The starting design is a nanobody (VHH) with no reliably predicted way of sitting on its target, the biofilm development protein YmgB/AriR from Serratia.

Target sequence: MIDYSLYGLDNKDVELYREQIYNLVGKSVVQVLSSSKPITKQNILAYLIKEVERQPEDYCQKLHRAAIEVIGVSGR

Starting nanobody: QLQLVESGGGLVQAGGSLRLSCTASGSIFLAGWFRQGPGKEREFVAVILWRDGVTYYVDSVKGRFTISRDNAKNTLYLQMNSLKSEDTAVYYCAALSSTEPKGLYWGKGTRVTVSS

Modelled complex:
């Protein structure tokens, strides 16, 4: 079970976080394809890492950090 | 404020090796190396997830480059072997802080030149 408090997120809304992480991964796939790059874990991670810089809100940055670790650790 | 200081760049012949270092002044969630060749966009090279030690590499450096960390020294390394002219670039250390929810912190870069 993922402990979202490690990313500064409340564990009360786990289903919402998971849904939003899936949406971020989906967006990353579209952006990687739009850049004419192959869909690989490293290209997805590189996109997500750079996207953290563009997040205006603390919540969005935390969500991106959670997405990065979920993708990176789980290998999915 | 997370600060990153790179070192270890230089001039090296093709087939040679270099080791880059990057010392951080704070807690790290994720750290890695990016590079920018002449007239090119900055590109991902390698990243390590600090807690678990899991690593990822761009395909062009797999088997030649090894990213690692030393938790006691709060230092990131990139061992570069079998260097090719296409590896010529300014190499940047970058990190996400584990305690400051901000974007990437970047080092100033260290130049690596691979000659034939």
């Amino acid at each position: 079970m993922i402990d979202y408090s490690l990313y500064g997120l409340d564990n009360k809304d786990v289903e919402l976080y998971r849904e939003q992480i899936y949406n971020l991964v989906g967006k990353s796939v579209v952006q990687v394809l739009s850049s004419s790059k192959p869909i690989t874990k490293q290209n997805i991670l590189a996109y997500l890492i750079k996207e953290v810089e563009r997040q205006p809100e603390d919540y969005c940055q935390k969500l991106h950090r959670a997405a990065i670790e979920v993708i990176g650790v789980s290998g999915r | 404020q997370l600060q990153l200081v790179e070192s270890g760049g230089g001039l090296v012949q093709a087939g040679g090796s270099l080791r880059l270092s990057c010392t951080a002044s704070g807690s790290i969630f994720l750290a890695g190396w990016f590079r920018q060749g002449p007239g090119k966009e900055r590109e991902f090279v390698a990243v390590i997830l600090w807690r678990d030690g899991v690593t990822y590499y761009v395909d062009s450096v797999k088997g030649r480059f090894t990213i690692s960390r030393d938790n006691a020294k709060n230092t990131l390394y990139l061992q570069m072997n079998s260097l090719k002219s296409e590896d010529t670039a300014v190499y940047y250390c970058a990190a996400l802080s584990s305690t400051e929810p901000k974007g990437l912190y970047w080092g100033k870069g260290t130049r690596v030149t691979v000659s034939s």

All structures and binding outcomes here are computed predictions, not measurements. Residues are numbered sequentially along each chain, without an antibody numbering scheme. Each variant is made from, and compared with, the best design so far, called the template.

## Variant 1: L49F

L49F, in the binder's CDR2 loop, is predicted to boost binding greatly. The nanobody now takes up a defined position, with Phe49 against the target's Leu45, Ile68, Gly72 and Val73. Glycine has no side chain, so Gly72 probably leaves a hollow among these hydrophobic helix residues that a broad, flat ring covers better than leucine does. This variant becomes the template.

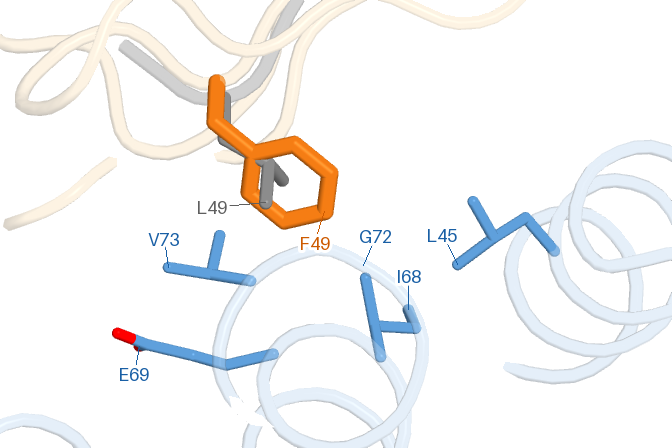
L49F, with the old side chain in gray, the new one in orange, and target residues Leu45, Ile68, Glu69, Gly72 and Val73 in blue. Throughout, dashed lines are the polar contacts of just the one model drawn; only those that persist from model to model count as bonds in the text.

## Variant 2: D52Q

With D52Q, also in CDR2, predicted affinity rises. Asp52 holds a negative charge near the target's negative Glu69, whereas neutral Gln52 hydrogen-bonds to that glutamate and touches target Val73. Replacing repulsion with a hydrogen bond is the likely benefit, though binder Leu96 also gains contact with target Arg65. The change is carried forward.

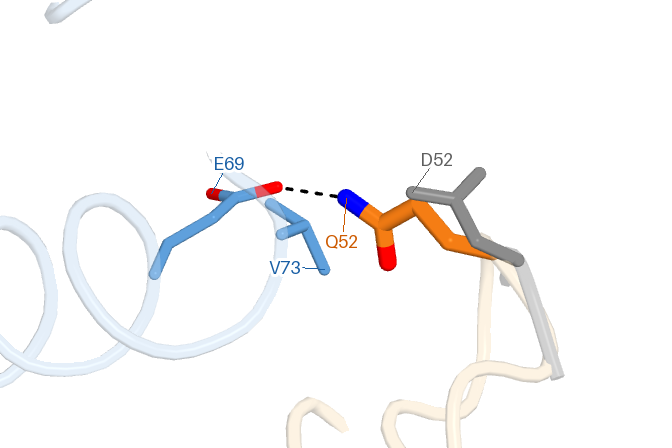
D52Q beside the target's Glu69 and Val73.

## Variant 3: F49I

Predicted binding is far weaker with F49I. Of the target patch under Phe49, isoleucine reaches only Gly72. Elsewhere, binder Val54 gains contact with target Arg76, but the binder's Phe29, Leu96 and Gly103 lose their links to Glu69, Arg65 and Gln61, respectively. Hydrophobicity alone seems insufficient without the ring's size and shape, and Phe49 stays.

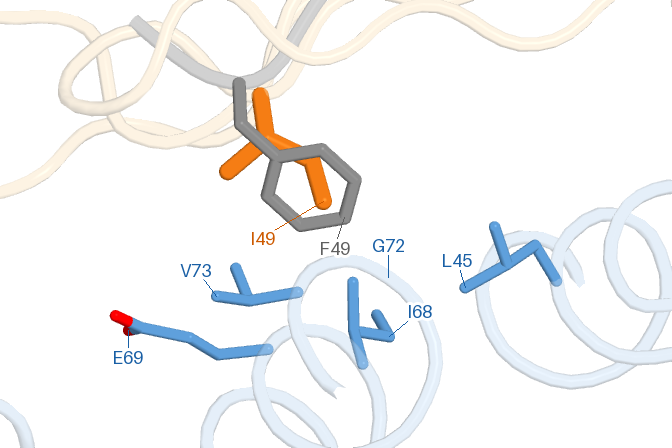
F49I with the target's Leu45, Ile68, Gly72 and Val73.

## Variant 4: Q52I

Q52I is expected to reduce affinity. Isoleucine still rests against target Val73, but its side chain cannot hydrogen-bond to Glu69. This suggests that glutamine's amide contributes something beyond removing aspartate's charge. The template keeps Gln52.

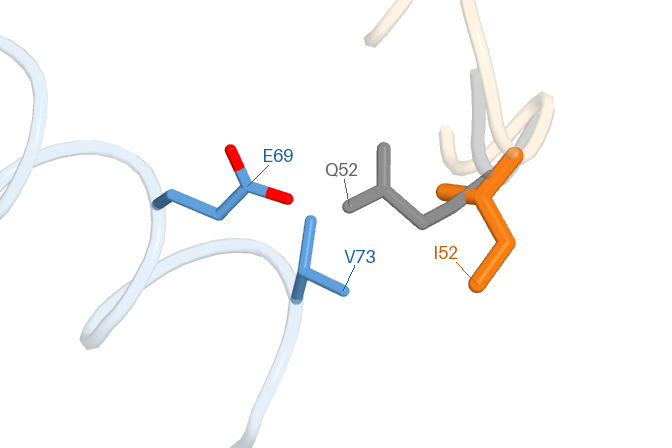
Q52I next to target residues Glu69 and Val73.

## Variant 5: F49N

Predicted affinity falls sharply with F49N, and the nanobody no longer has a dependable placement. Small, polar asparagine is presumably a poor substitute for the ring that covers the target's Leu45, Ile68, Gly72 and Val73. The change is dropped.

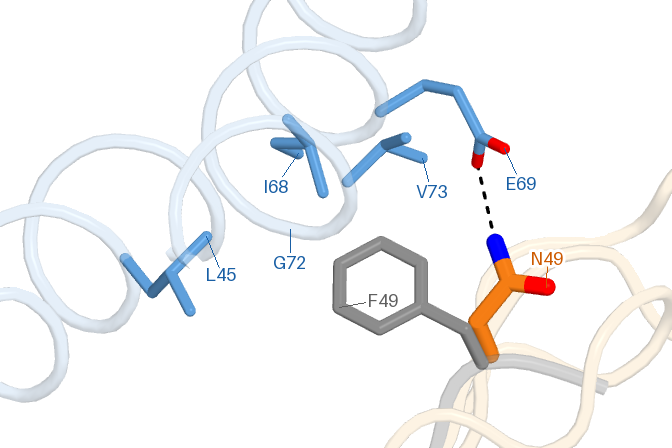
F49N among target residues Leu45, Ile68, Gly72 and Val73.

## Variant 6: L96I

L96I, in CDR3, leaves predicted binding about the same. Either isomer touches the target's Val52 and Arg65, so this spot appears tolerant of different branching. Binder Pro101 gains a backbone hydrogen bond to target Gln61, while binder Phe29 parts from target Tyr7. Leu96 is retained.

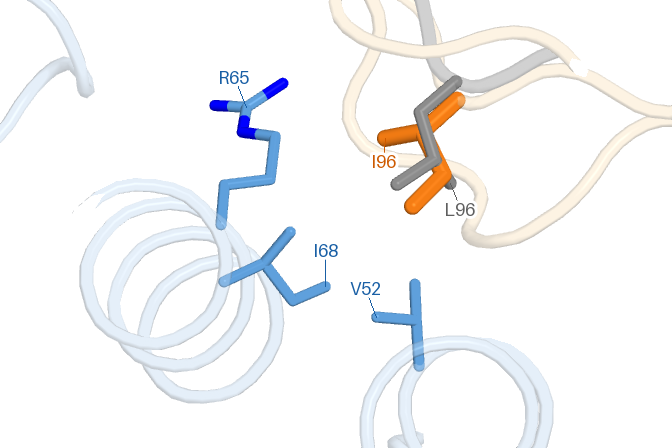
L96I with the target's Val52, Arg65 and Ile68.

## Variant 7: S98W

Predicted affinity holds steady with S98W. In CDR3, Ser98 only grazes target Arg65, while the much larger tryptophan reaches the target's Leu6 and Tyr7. Binder Pro101 loses contact with target Asp58, which may offset the added surface. The template is unchanged.

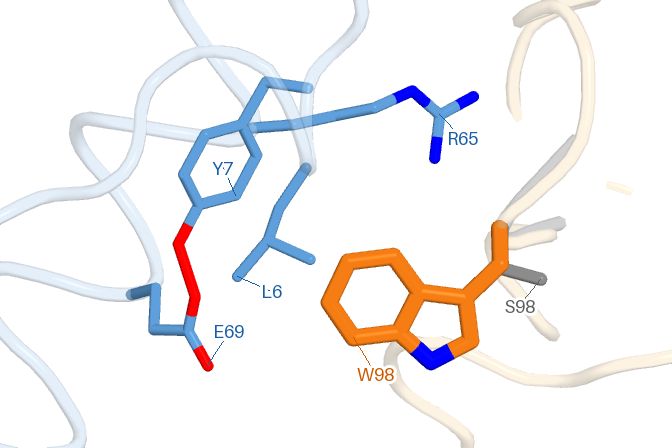
S98W near target residues Leu6, Tyr7, Arg65 and Glu69.

## Variant 8: K102N

K102N, further along CDR3, makes little difference to predicted binding. Lysine just brushes the target's Gln61 and Arg65, and asparagine brushes only Gln61, so there is probably little to lose. Binder Val54 picks up target Arg76 as binder Leu96 lets go of Arg65. Lys102 stays.

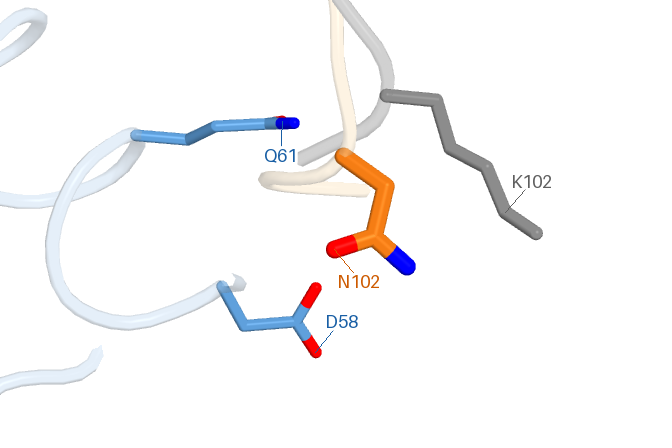
K102N alongside the target's Asp58 and Gln61.

## Variant 9: R51K

The CDR2 change R51K is expected to leave affinity much as it is. Arg51 forms a salt bridge with target Glu69, but lysine, despite having the same charge, finds no lasting partner. The binder's Leu96 and Pro101 also lose touch with target Val52 and Asp58, respectively. The contacts do not explain why these losses cost so little. The template keeps Arg51.

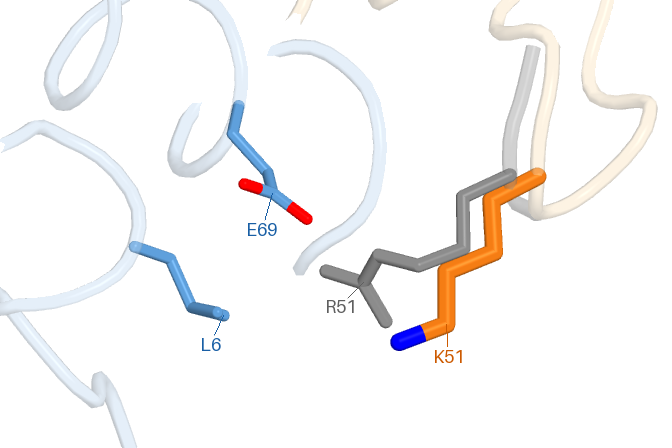
R51K with target residues Leu6 and Glu69.

## Variant 10: F49K

F49K is predicted to diminish binding severely. As with asparagine, no trustworthy arrangement of the complex emerges. Taking the ring's place on the target's Leu45, Ile68, Gly72 and Val73 would mean burying a charge against nonpolar surface, which is usually costly. Phe49 remains.

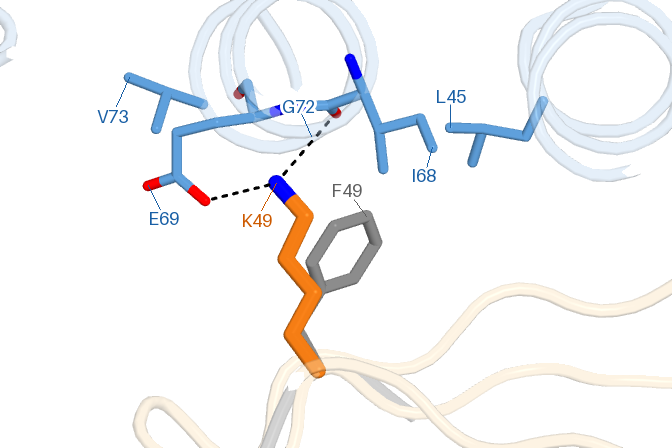
F49K and the target's Leu45, Ile68, Gly72 and Val73.

## Variant 11: Y56N

With Y56N, at the far edge of CDR2, predicted affinity is essentially unchanged. Tyr56 lies against the target's Lys41, Gln42, Leu45 and Gly72 and hydrogen-bonds to the Gly72 backbone. Asparagine keeps that bond and the Leu45 contact, and adds a hydrogen bond to Lys41 that may compensate for its smaller surface. Binder Phe49 gains contact with target Glu69, while binder Phe29 and Gly103 lose their links to Ile68 and Gln61, respectively. Tyr56 is kept.

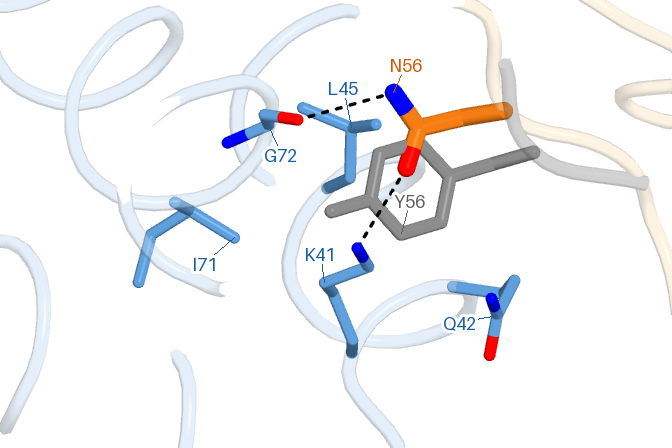
Y56N among target residues Lys41, Gln42, Leu45, Ile71 and Gly72.

## Variant 12: K102T

Predicted binding is neither stronger nor weaker with K102T. Lysine's glancing contacts with the target's Gln61 and Arg65 give way to a backbone hydrogen bond to Gln61. Since lysine, asparagine and threonine fare alike, the side chain here seems to matter little. The change is not adopted.

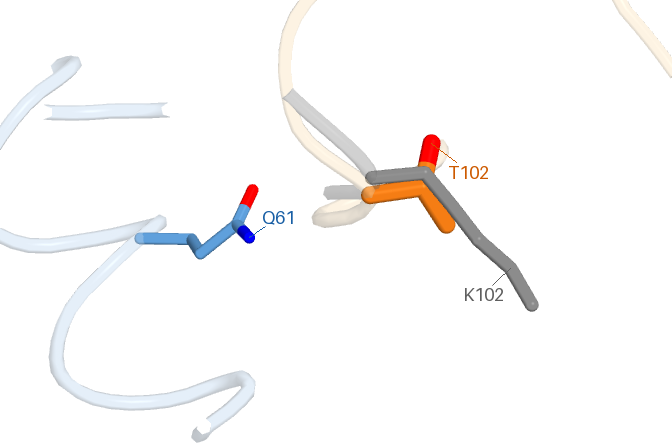
K102T beside the target's Gln61.

## Variant 13: F29D

F29D, in CDR1, has no clear effect on predicted affinity. Phe29 spreads across the target's Tyr7, Arg65, Ile68 and Glu69, whereas aspartate forms a salt bridge with Arg65. Binder Phe34 also meets target Lys50, but Gln52 loses its hydrogen bond to target Glu69 and Pro101 leaves target Asp58. The gains plausibly balance the losses, and Phe29 stays.

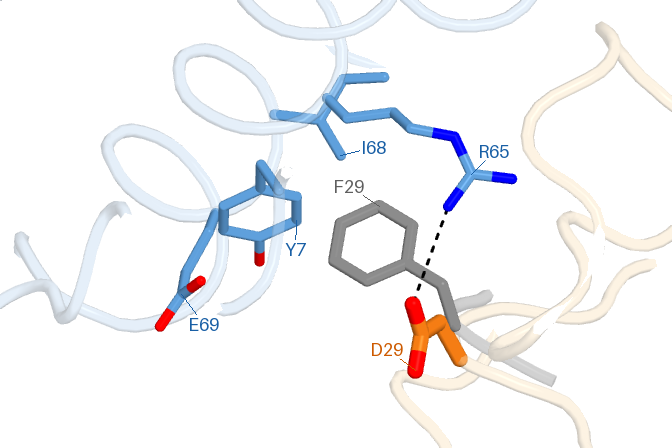
F29D with target residues Tyr7, Arg65, Ile68 and Glu69.

## Variant 14: E100D

Predicted binding stays level with E100D in CDR3. Both residues make a backbone hydrogen bond to target Arg65, and both are negatively charged, which may be why a shorter side chain makes no difference. The template retains Glu100.

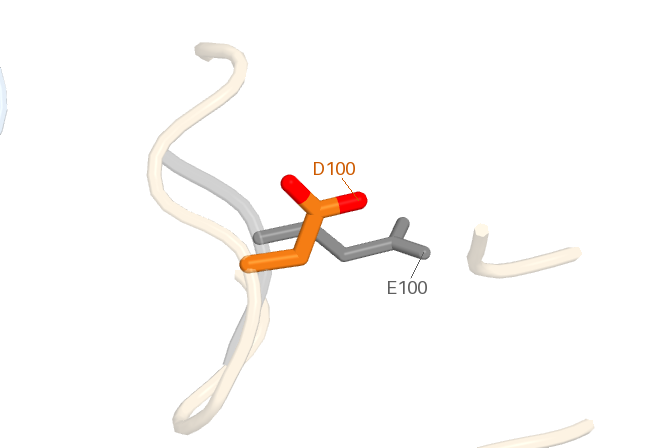
E100D, with no target residue near enough to be drawn.

## Variant 15: L30D

Predicted affinity falls with the CDR1 change L30D. Leu30 makes a hydrophobic contact with target Ile49, while aspartate gives this up and brings a negative charge close to target Glu69. Neighboring Phe29 also comes away from the target's Tyr7, Arg65 and Ile68. New links from the binder's Phe34, Tyr56 and Leu96 to Lys50, Lys41 and Arg65, respectively, apparently cannot make up for the repulsion and lost packing. Leu30 is kept.

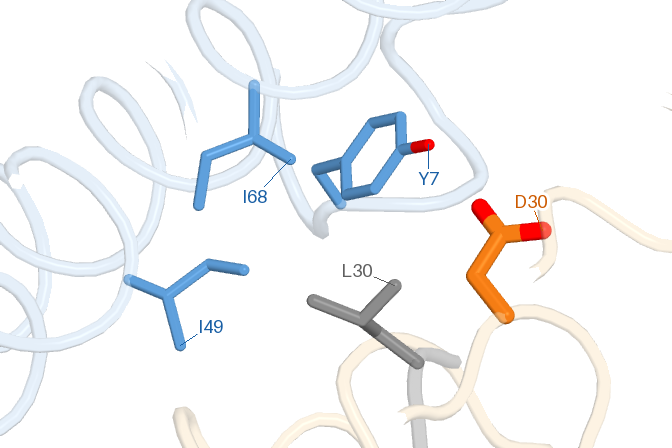
L30D near the target's Tyr7, Ile49 and Ile68.

## Variant 16: P101L

P101L, in CDR3, is expected to enhance affinity. Proline touches only target Asp58, while leucine extends to Lys62 and Arg65 as well. Although charged at their tips, lysine and arginine have hydrocarbon stems that probably suit leucine, and removing proline may also let the loop adjust. Binder Phe49 gains contact with target Glu69, while binder Phe29 and Leu96 lose Ile68 and Arg65, respectively. The change joins the template.

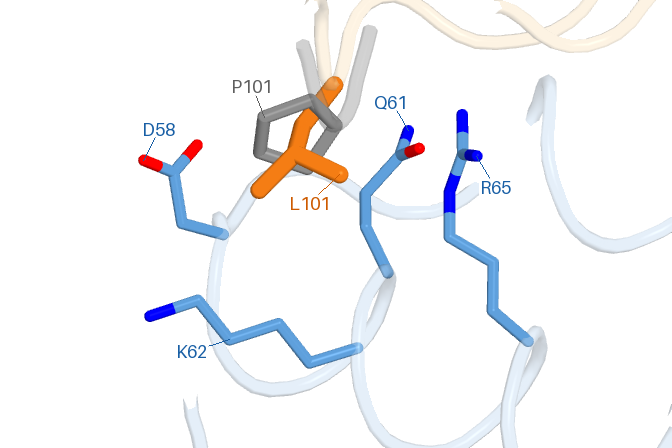
P101L with target residues Asp58, Gln61, Lys62 and Arg65.

## The resulting design

The best design overall is L49F+D52Q+P101L. Its predicted binding is far stronger than that of the starting nanobody, and its interface is modelled with moderate confidence.

Final sequence: QLQLVESGGGLVQAGGSLRLSCTASGSIFLAGWFRQGPGKEREFVAVIFWRQGVTYYVDSVKGRFTISRDNAKNTLYLQMNSLKSEDTAVYYCAALSSTELKGLYWGKGTRVTVSS

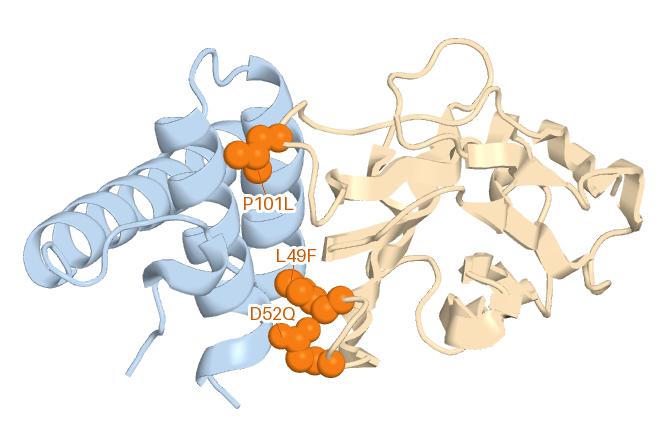
The whole final complex, with the target in pale blue, the binder in pale orange, and side chains that differ from the start as orange spheres.

## What this target wants

Above all, the predictions favor phenylalanine at binder position 49, covering the target's helical patch of Leu45, Ile68, Gly72 and Val73. It is the only aromatic residue tried there. They also favor a neutral hydrogen-bond donor such as glutamine at 52, facing target Glu69, and leucine at 101, lying along target Asp58, Lys62 and Arg65. At 30, hydrophobic leucine against target Ile49 is preferred to aspartate.

The binder's Phe44, Val54, Ser97, Gly103, Leu104 and Trp106 also contact the target, but their importance is untested. Positions 29, 51, 56, 96, 98, 100 and 102 tolerate the changes tried without a predicted gain, even when new contacts appear.

The predictions argue against aliphatic, small polar or charged replacements for the ring at 49, a purely hydrophobic side chain at 52, and negative charge at 30 or 52, where it comes close to the target's Glu69.